Antibody substitutions against an immunity protein 35 domain

This site asks a binder to cover exposed hydrophobic side chains while finding partners for the charged and polar groups between them. It lies on an Immunity protein 35 domain-containing protein from Betaproteobacteria, and the binder is an antibody Fv. All structures and outcomes here are computed predictions, untested by experiment.

Target sequence: MTLDLSAAKRLALEYLAEQQAQPGGVPCAIVDSRVVEDNEGWYFAYQSVEFLTTGDINASLVGNWPVFVSRDGLRVGPRRPDKLR

Starting Fv: VH: DVQLQESGPSLVKPSQTLSLTCSVTGDSVSSNSWSWIRKFPGNRLEYMGYVDKGGNAHYNPSLKSRISITRDTSKNQYYLDLNSVTTEDTATYYCANNSGVYWGQGTLVTVSA VL: DIVLTQSPATLSVTPGNSVSLSCRASQSVEKLLHWYQQKSHESPRLLIKAASNLVSGIPSRFSGSGSGTDFTLSINSVETEDFGMYFCQQLLESPFTFGGGTKLEIK

Predicted starting complex, target first:
Amino acid sequence: MTLDLSAAKRLALEYLAEQQAQPGGVPCAIVDSRVVEDNEGWYFAYQSVEFLTTGDINASLVGNWPVFVSRDGLRVGPRRPDKLR
Amino acid sequence: DVQLQESGPSLVKPSQTLSLTCSVTGDSVSSNSWSWIRKFPGNRLEYMGYVDKGGNAHYNPSLKSRISITRDTSKNQYYLDLNSVTTEDTATYYCANNSGVYWGQGTLVTVSA
Amino acid sequence: DIVLTQSPATLSVTPGNSVSLSCRASQSVEKLLHWYQQKSHESPRLLIKAASNLVSGIPSRFSGSGSGTDFTLSINSVETEDFGMYFCQQLLESPFTFGGGTKLEIK
């Protein structure tokens, strides 16, 4: 019923894979060092794979909110961490 | 090959606006992200900000009330304006592409009464 | 802001010997750390991008390693042309801050 971090991350990755498959999507990865947790769940910051591997700011995503995953896994999608940023 | 060249005044009085131009050849200013960096006496580098491919500027928070970075795609140039300068703004100013591969030669700007 | 701390501040070396320069970040920057060389009266020159990727045209005696918060630039068999300042820069999040530099000088 309640997810652990590994299970929550798997749901966030499935969500990102669905978005990546859309026209204009790019490969993305979670920035593990920027994952935030609160009482409601986890916030998975992510970036393009190209930016994370090359540092080319032109490949950097901007304005993309983390993928939120609720502790029960029933809510998955973009969400800004309140007060945590 | 890509070349960047800073131009502007070498002397600016306190309280005035420091205005610099970076002229870009070998690449379109609209095809890349472009930065301003300065080096203070004593070899300390400060990242000032950049303008992205969409023309949006992003600034170091320490400068945000005083800095403006803009571009002109028809002239293939981008610009730095730094308002209300003090002697602490004396530095060598560099323009550079976002990857750090191409840098201008740098221009020393002295802020002095 | 992410603070990058470079050590040592000055490193004296006899040409032919090998050295390592340290850059430590106040929080993880993943692998998004660049290394630059700057000689007197010159612009910075990019040596290593994204922690370990040698830039085209840079001699193979330069290498980079590390991830997260601890990064190393290594110079195998230092040559006289290598003396000057070395800076690290993080590119994970703006402002893309620089370290305070390491001066490499002849012993």

Numbering is sequential along each chain, not an antibody scheme. Binder residues carry HC or LC for the heavy or light chain, and residues without either belong to the target. Each mutant is made from and compared with the parent, the best design so far.

The target presents Phe51, Leu52, Thr53, Thr54, Ile57 and Asn58 in helices, and Val31 through Arg34, Gly55, Asp56, Ser60 and Val62 in loops. At the start, the HC meets Ile57 and Asn58, while the LC reaches from Ile57 across Phe51 and Leu52 to Arg34.

HC N32M + LC Q27H replaces two amides: HC Asn32 in CDR-H1 hydrogen-bonds to Asn58, and LC Gln27 in CDR-L1 bonds to and rests against Arg34. For this pair, predicted binding to the target is lower. The mutant has no reliable bound position. Losing either hydrogen bond could be responsible, but the effects cannot be separated.

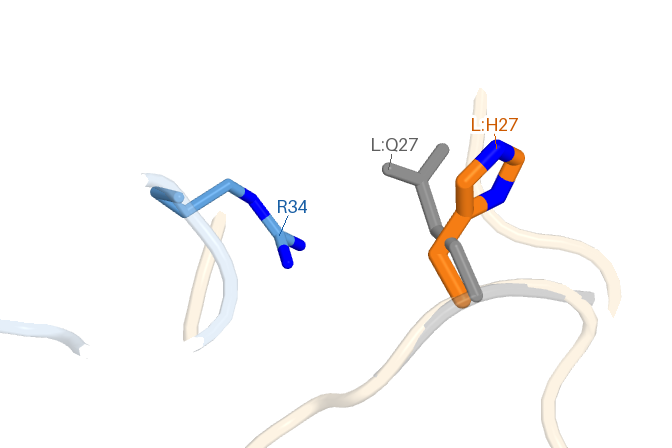
LC Q27H is shown by Arg34, with the old side chain in gray, the new one in orange and the target in blue. The close-ups each come from a single predicted structure, whose polar contacts are dashed; the text follows the consensus of the predictions, so the two can differ.

HC N32W changes only the amide facing Asn58, putting an indole in its place. The predicted affinity it confers trails that of the parent. No dependable complex emerges, and the large ring is plausibly a poor replacement for a small polar partner.

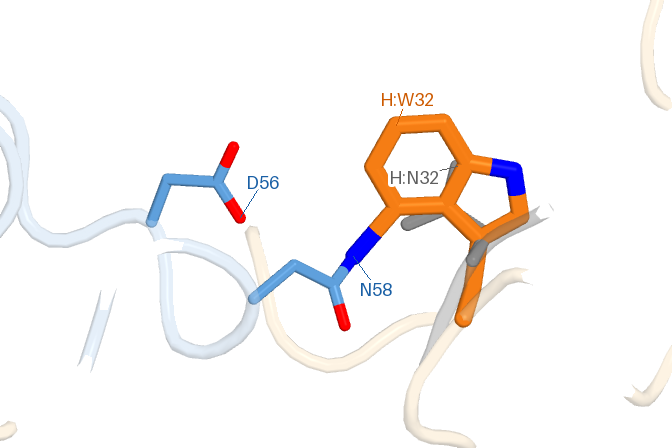
HC N32W is shown with target Asp56 and Asn58.

HC S31N alters the neighboring CDR-H1 serine, which has no consistent contact with the target. Seemingly, this mutant's modelled affinity is about the same as the parent's. The asparagine only grazes Asn58, probably too lightly to matter, and is not kept.

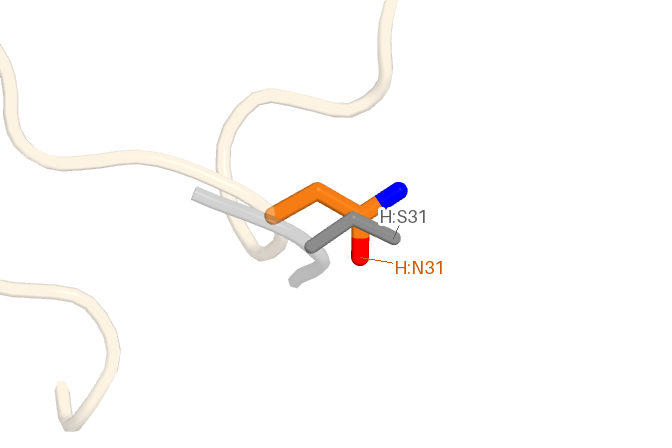
HC S31N is shown with no target residue near enough to draw.

Consider HC N32L, which exchanges the amide bonded to Asn58 for a hydrocarbon of similar shape. Relative to the parent, predicted affinity is lowered. The binder's placement is uncertain. Since leucine is close to asparagine in size, lost polarity is a likelier common thread than bulk for leucine, methionine and tryptophan here.

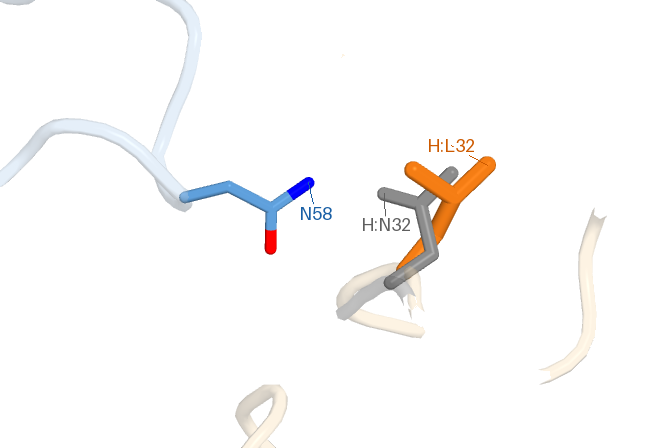
HC N32L is shown with target Asn58.

HC S33R lengthens a CDR-H1 serine that holds Asn58 by hydrogen bonds, including a backbone one. For this substitution, predicted binding is higher, and the mutant becomes the parent. The arginine bonds to the backbone of Ile57 and to both the backbone and side chain of Ser60. Elsewhere, LC His34 settles against Gly55 and LC Leu91 against Ile57, while HC Tyr50 leaves Ile57, LC Ala50 leaves Thr54 and LC Gln27 loses its bond to Arg34. The gain likely comes from the guanidinium group reaching oxygens too distant for serine.

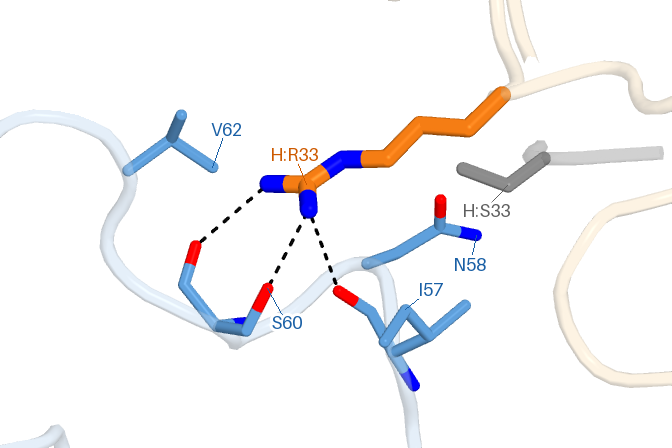
HC S33R is shown among target Ile57, Asn58, Ser60 and Val62.

HC N32K + HC N98S replaces the asparagine bonded to Asn58 and another, in CDR-H3, that lies against Ile57. The computed affinity conferred by the pair exceeds that of the parent, and both are carried forward. HC Lys32 rests along Asn58, and HC Ser98 just brushes Ile57. HC Arg33 gains a backbone hydrogen bond to Asn58, and LC Gln27 regains its bond to Arg34. Lysine may suit the position by offering a packing surface with a polar tip, or serine may relieve crowding, but this mutant cannot assign the credit.

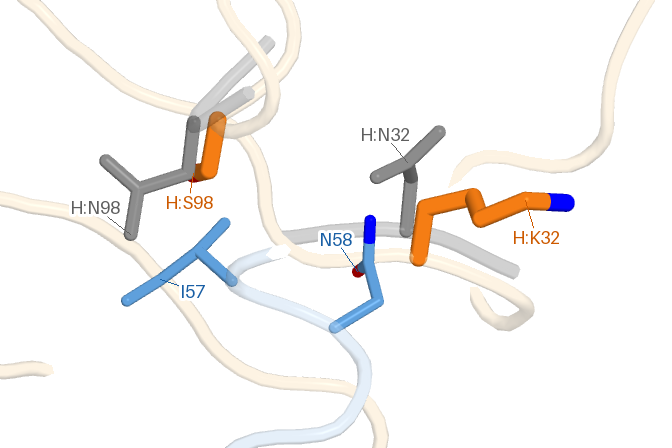
HC N32K + HC N98S is shown with target Ile57 and Asn58.

HC Y50K + LC L92F changes a CDR-H2 tyrosine that now skims Val62 and a CDR-L3 leucine that covers Val31. This mutant's predicted affinity appears far lower than the parent's. Its bound arrangement is unresolved. A charge near hydrophobic surface or a ring crowding Val31 could each be the cause.

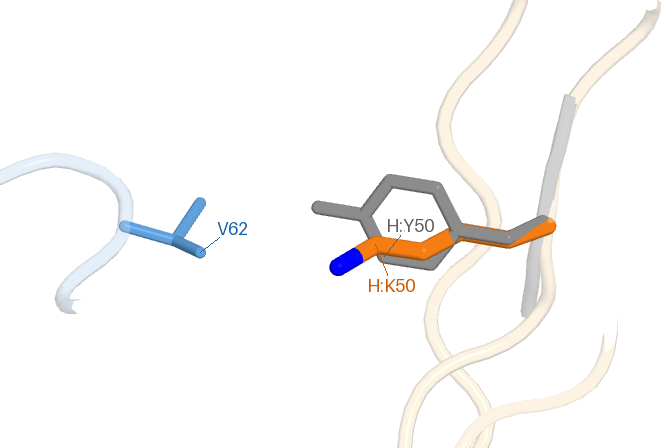
HC Y50K, laid onto the parent's pose, is shown with target Val62.

Consider LC E93W, at the CDR-L3 glutamate that forms a salt bridge with Arg34. Relative to the parent, expected affinity is greatly lowered. The Fv cannot be placed with confidence. A neutral, bulky indole cannot replace the charge pairing, which suggests that the salt bridge anchors this end of the interface.

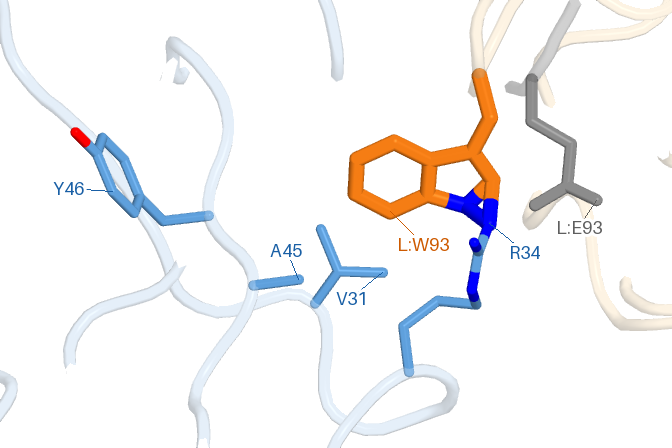
LC E93W is shown with target Val31, Arg34, Ala45 and Tyr46.

HC S98R + LC S28G replaces two serines, the first lightly touching Ile57 and the second making a backbone hydrogen bond to Arg34 from CDR-L1. For this pair, predicted binding is far lower. There is no trustworthy complex to inspect. Arginine may be too large for the space beside Ile57, and glycine, though still capable of backbone bonding, may loosen its loop.

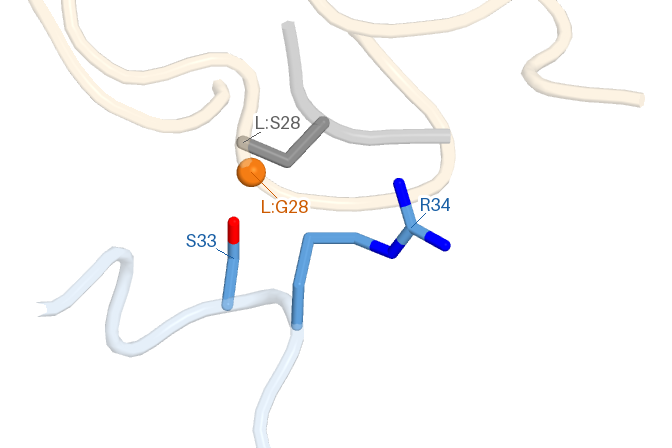
LC S28G is shown with target Ser33 and Arg34.

LC L91D puts a carboxylate where a CDR-L3 leucine leans on Ile57. The modelled affinity it confers trails the parent's by a wide margin. No clear binding geometry results. Burying a charge against isoleucine would strip away its water without supplying a partner, a likely reason for the loss.

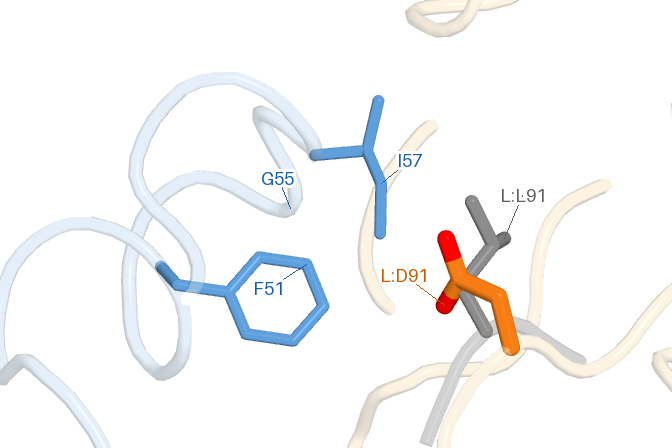
LC L91D, laid onto the parent's pose, is shown with target Phe51, Gly55 and Ile57.

HC Y50Q + LC K49N alters two residues with glancing contacts, the tyrosine near Val62 and a framework lysine near Thr54. Seemingly, the mutant's computed affinity is lower than the parent's. HC Gln50 makes no lasting contact, and LC Asn49 still only skims Thr54. HC Lys53 gains packing and a hydrogen bond at Asn58, but HC Arg33 loses its packing there and its bond to the Ile57 backbone. The tyrosine ring may help position that arginine, though either substitution could be responsible.

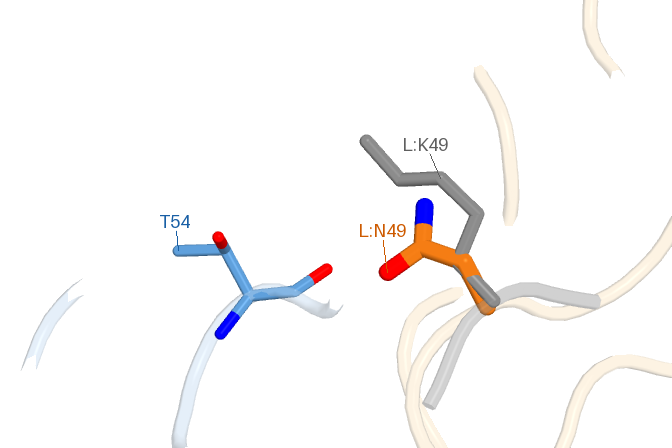
LC K49N is shown with target Thr54.

Consider LC K49S, which shortens the same lysine at the edge of Thr54. Relative to the parent, predicted affinity is raised, and this mutant takes its place. The serine touches Thr54 just as faintly, so its own contacts do not explain the gain. Across the interface, HC Tyr47 and HC Tyr50 close on Ile57 and HC Ser98 bonds to Asp56, while HC Arg33 gives up its bond to the Ser60 side chain. A smaller residue may let the target sit differently between the chains.

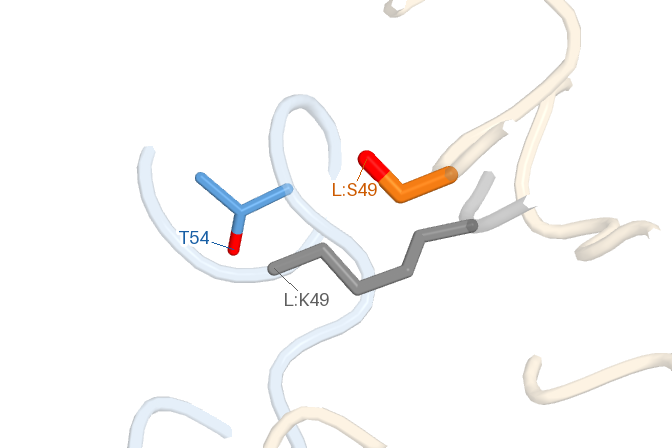
LC K49S is shown with target Thr54.

HC Y50V + LC S28T puts branched side chains in place of the tyrosine now against Ile57 and the serine with a backbone bond to Arg34. For this pair, modelled binding is far lower. HC Val50 has no stable contact, and LC Thr28 loses the Arg34 bond and merely brushes Ser33. HC Tyr47 leaves Ile57, and HC Ser98 loses its bonds to Asp56 and Ile57, although HC Arg33 regains the Ser60 side chain. Both ends of the interface seem to suffer, in unknown proportion.

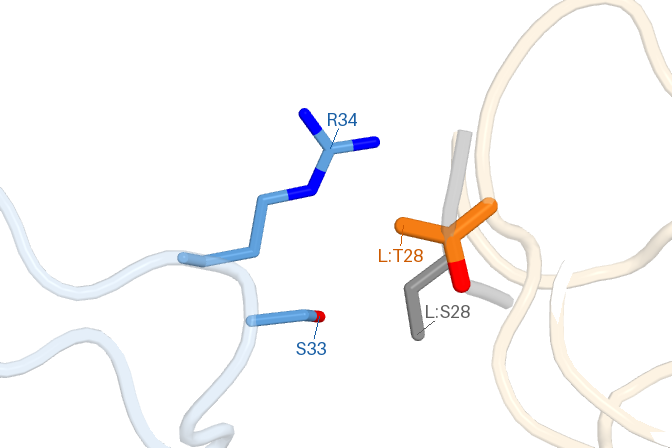
LC S28T is shown with target Ser33 and Arg34.

HC Y50L changes that tyrosine alone, offering Ile57 an aliphatic neighbor. The predicted affinity it confers falls far short of the parent's. Leucine makes no steady contact, HC Tyr47 again leaves Ile57, and HC Ser98 loses its backbone bond to Ile57 and its packing against Asn58. The bond from HC Arg33 to Ser60 returns without compensating. Hydrophobicity alone appears insufficient, and a need for the ring's reach and shape would fit the lysine, glutamine and valine mutants too.

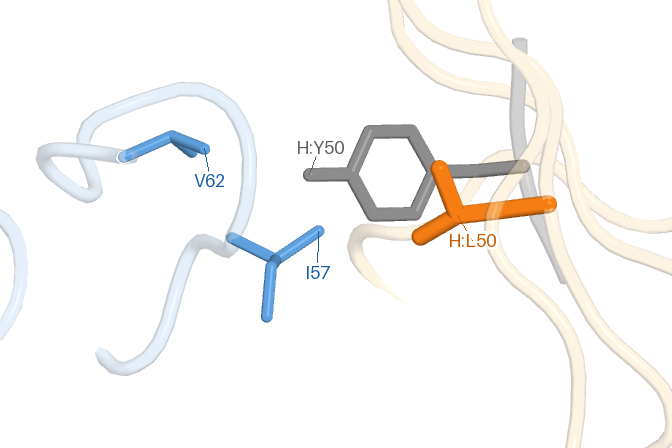
HC Y50L is shown with target Ile57 and Val62.

LC L32F + LC F96Y enlarges the CDR-L1 leucine covering Phe51 and Leu52 and adds a hydroxyl to the CDR-L3 ring against Ile57. Compared with the parent's, this mutant's expected affinity seems far lower. Its contacts cannot be assigned reliably. Either position may be too snug for the added atoms.

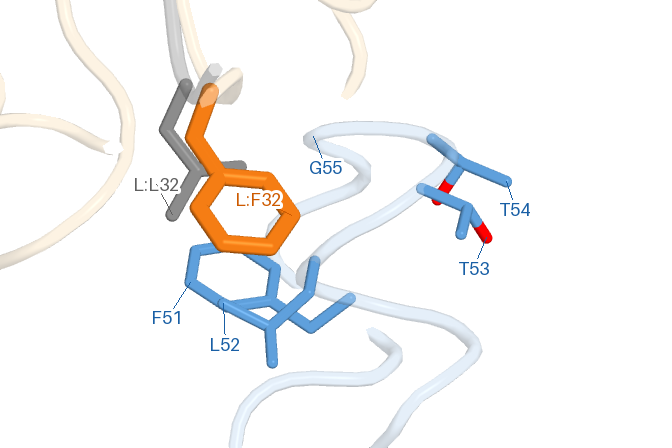
LC L32F, laid onto the parent's pose, is shown with target Phe51 through Gly55.

Consider LC L91F + LC E93K, which changes the leucine against Ile57 and the glutamate paired with Arg34. Relative to the parent, computed affinity is sharply lowered. No convincing bound structure is found. Lysine would be expected to repel Arg34 and phenylalanine may crowd Ile57, but neither effect is isolated here.

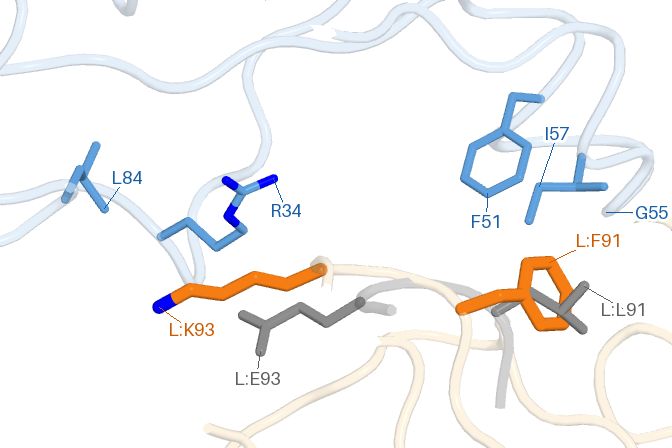
LC L91F + LC E93K is shown with target Arg34, Phe51, Gly55, Ile57 and Leu84.

HC S98N restores the starting residue where serine now bonds to Asp56, pairs backbone to backbone with Ile57, and nestles against Ile57 and Asn58. For this reversion, predicted binding is far lower. The complex becomes uncertain, although earlier parents accommodate asparagine. The present fit probably leaves room only for a small residue, which agrees with the arginine mutant and suggests that HC N98S contributes to the earlier paired gain.

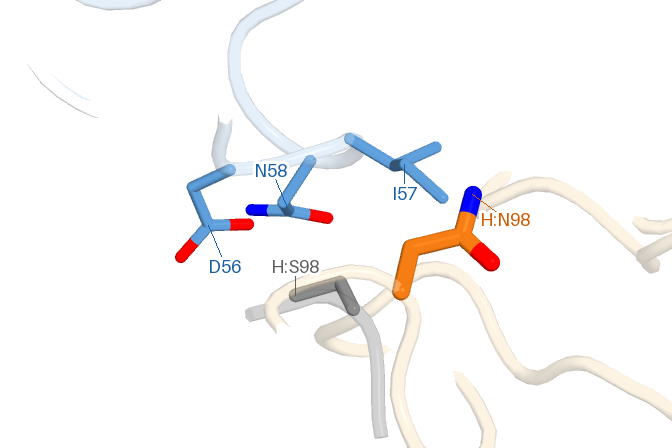
HC S98N, laid onto the parent's pose, is shown with target Asp56, Ile57 and Asn58.

LC L32I moves the branch point of the side chain lying over Phe51 and Leu52. The predicted affinity it confers trails that of the parent. Isoleucine keeps both contacts and adds Gly55, and HC Arg33 regains the Ser60 side chain. However, HC Tyr47 and HC Tyr50 leave Ile57, and HC Ser98 loses its bond to Asp56. The new shape may nudge the target away from the HC, so that a local gain costs more elsewhere.

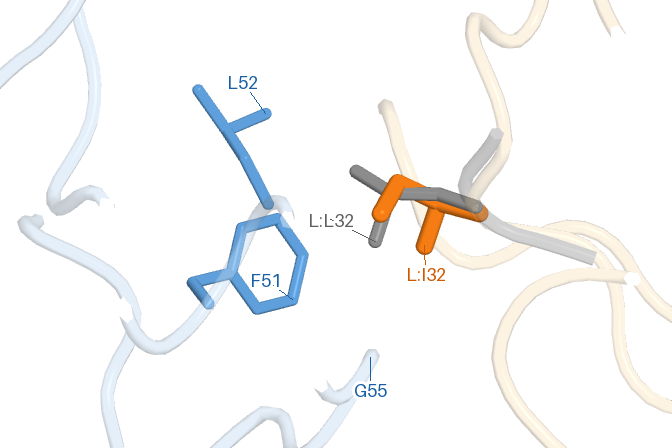
LC L32I is shown with target Phe51, Leu52 and Gly55.

The best design is HC N32K + HC S33R + HC N98S + LC K49S. It is predicted to bind far better than the starting Fv, and its interface is modelled with confidence.

Final Fv: VH: DVQLQESGPSLVKPSQTLSLTCSVTGDSVSSKRWSWIRKFPGNRLEYMGYVDKGGNAHYNPSLKSRISITRDTSKNQYYLDLNSVTTEDTATYYCANSSGVYWGQGTLVTVSA VL: DIVLTQSPATLSVTPGNSVSLSCRASQSVEKLLHWYQQKSHESPRLLISAASNLVSGIPSRFSGSGSGTDFTLSINSVETEDFGMYFCQQLLESPFTFGGGTKLEIK

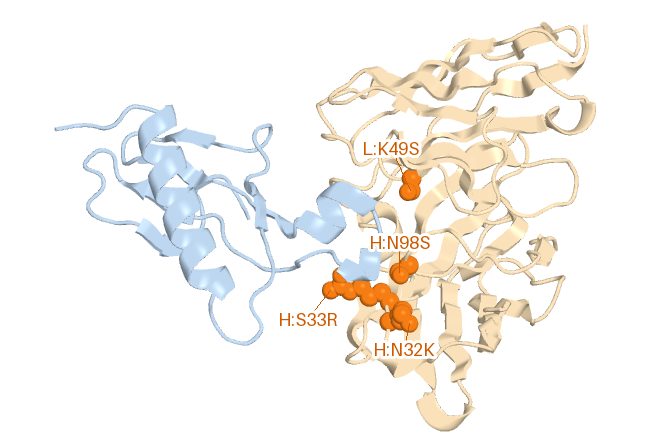
The whole final complex is shown with the target in pale blue, the binder in pale orange and the side chains that differ from the start as orange spheres.

The predictions favor a binder that surrounds Ile57 with well-fitted rings and hydrocarbon, supplied here by HC Tyr47, HC Tyr50, LC Leu91 and LC Phe96. Around that cluster they favor a long hydrogen-bond donor at HC 33 to reach the backbone of Ile57 and Ser60, a small serine at HC 98 beside Asp56, and probably a polar-tipped residue at HC 32 beside Asn58. On the other chain they favor leucine at LC 32 over Phe51 and Leu52, an acid at LC 93 facing Arg34, and serine over lysine at LC 49.

They disfavor hydrophobic replacements at HC 32, removal of the ring at HC 50, larger residues at HC 98, a carboxylate against Ile57 and loss of the Arg34 salt bridge. Even a conservative substitution needs judging across the whole modelled interface, because a change on the LC can make or break the HC contacts with Asp56 and Ile57.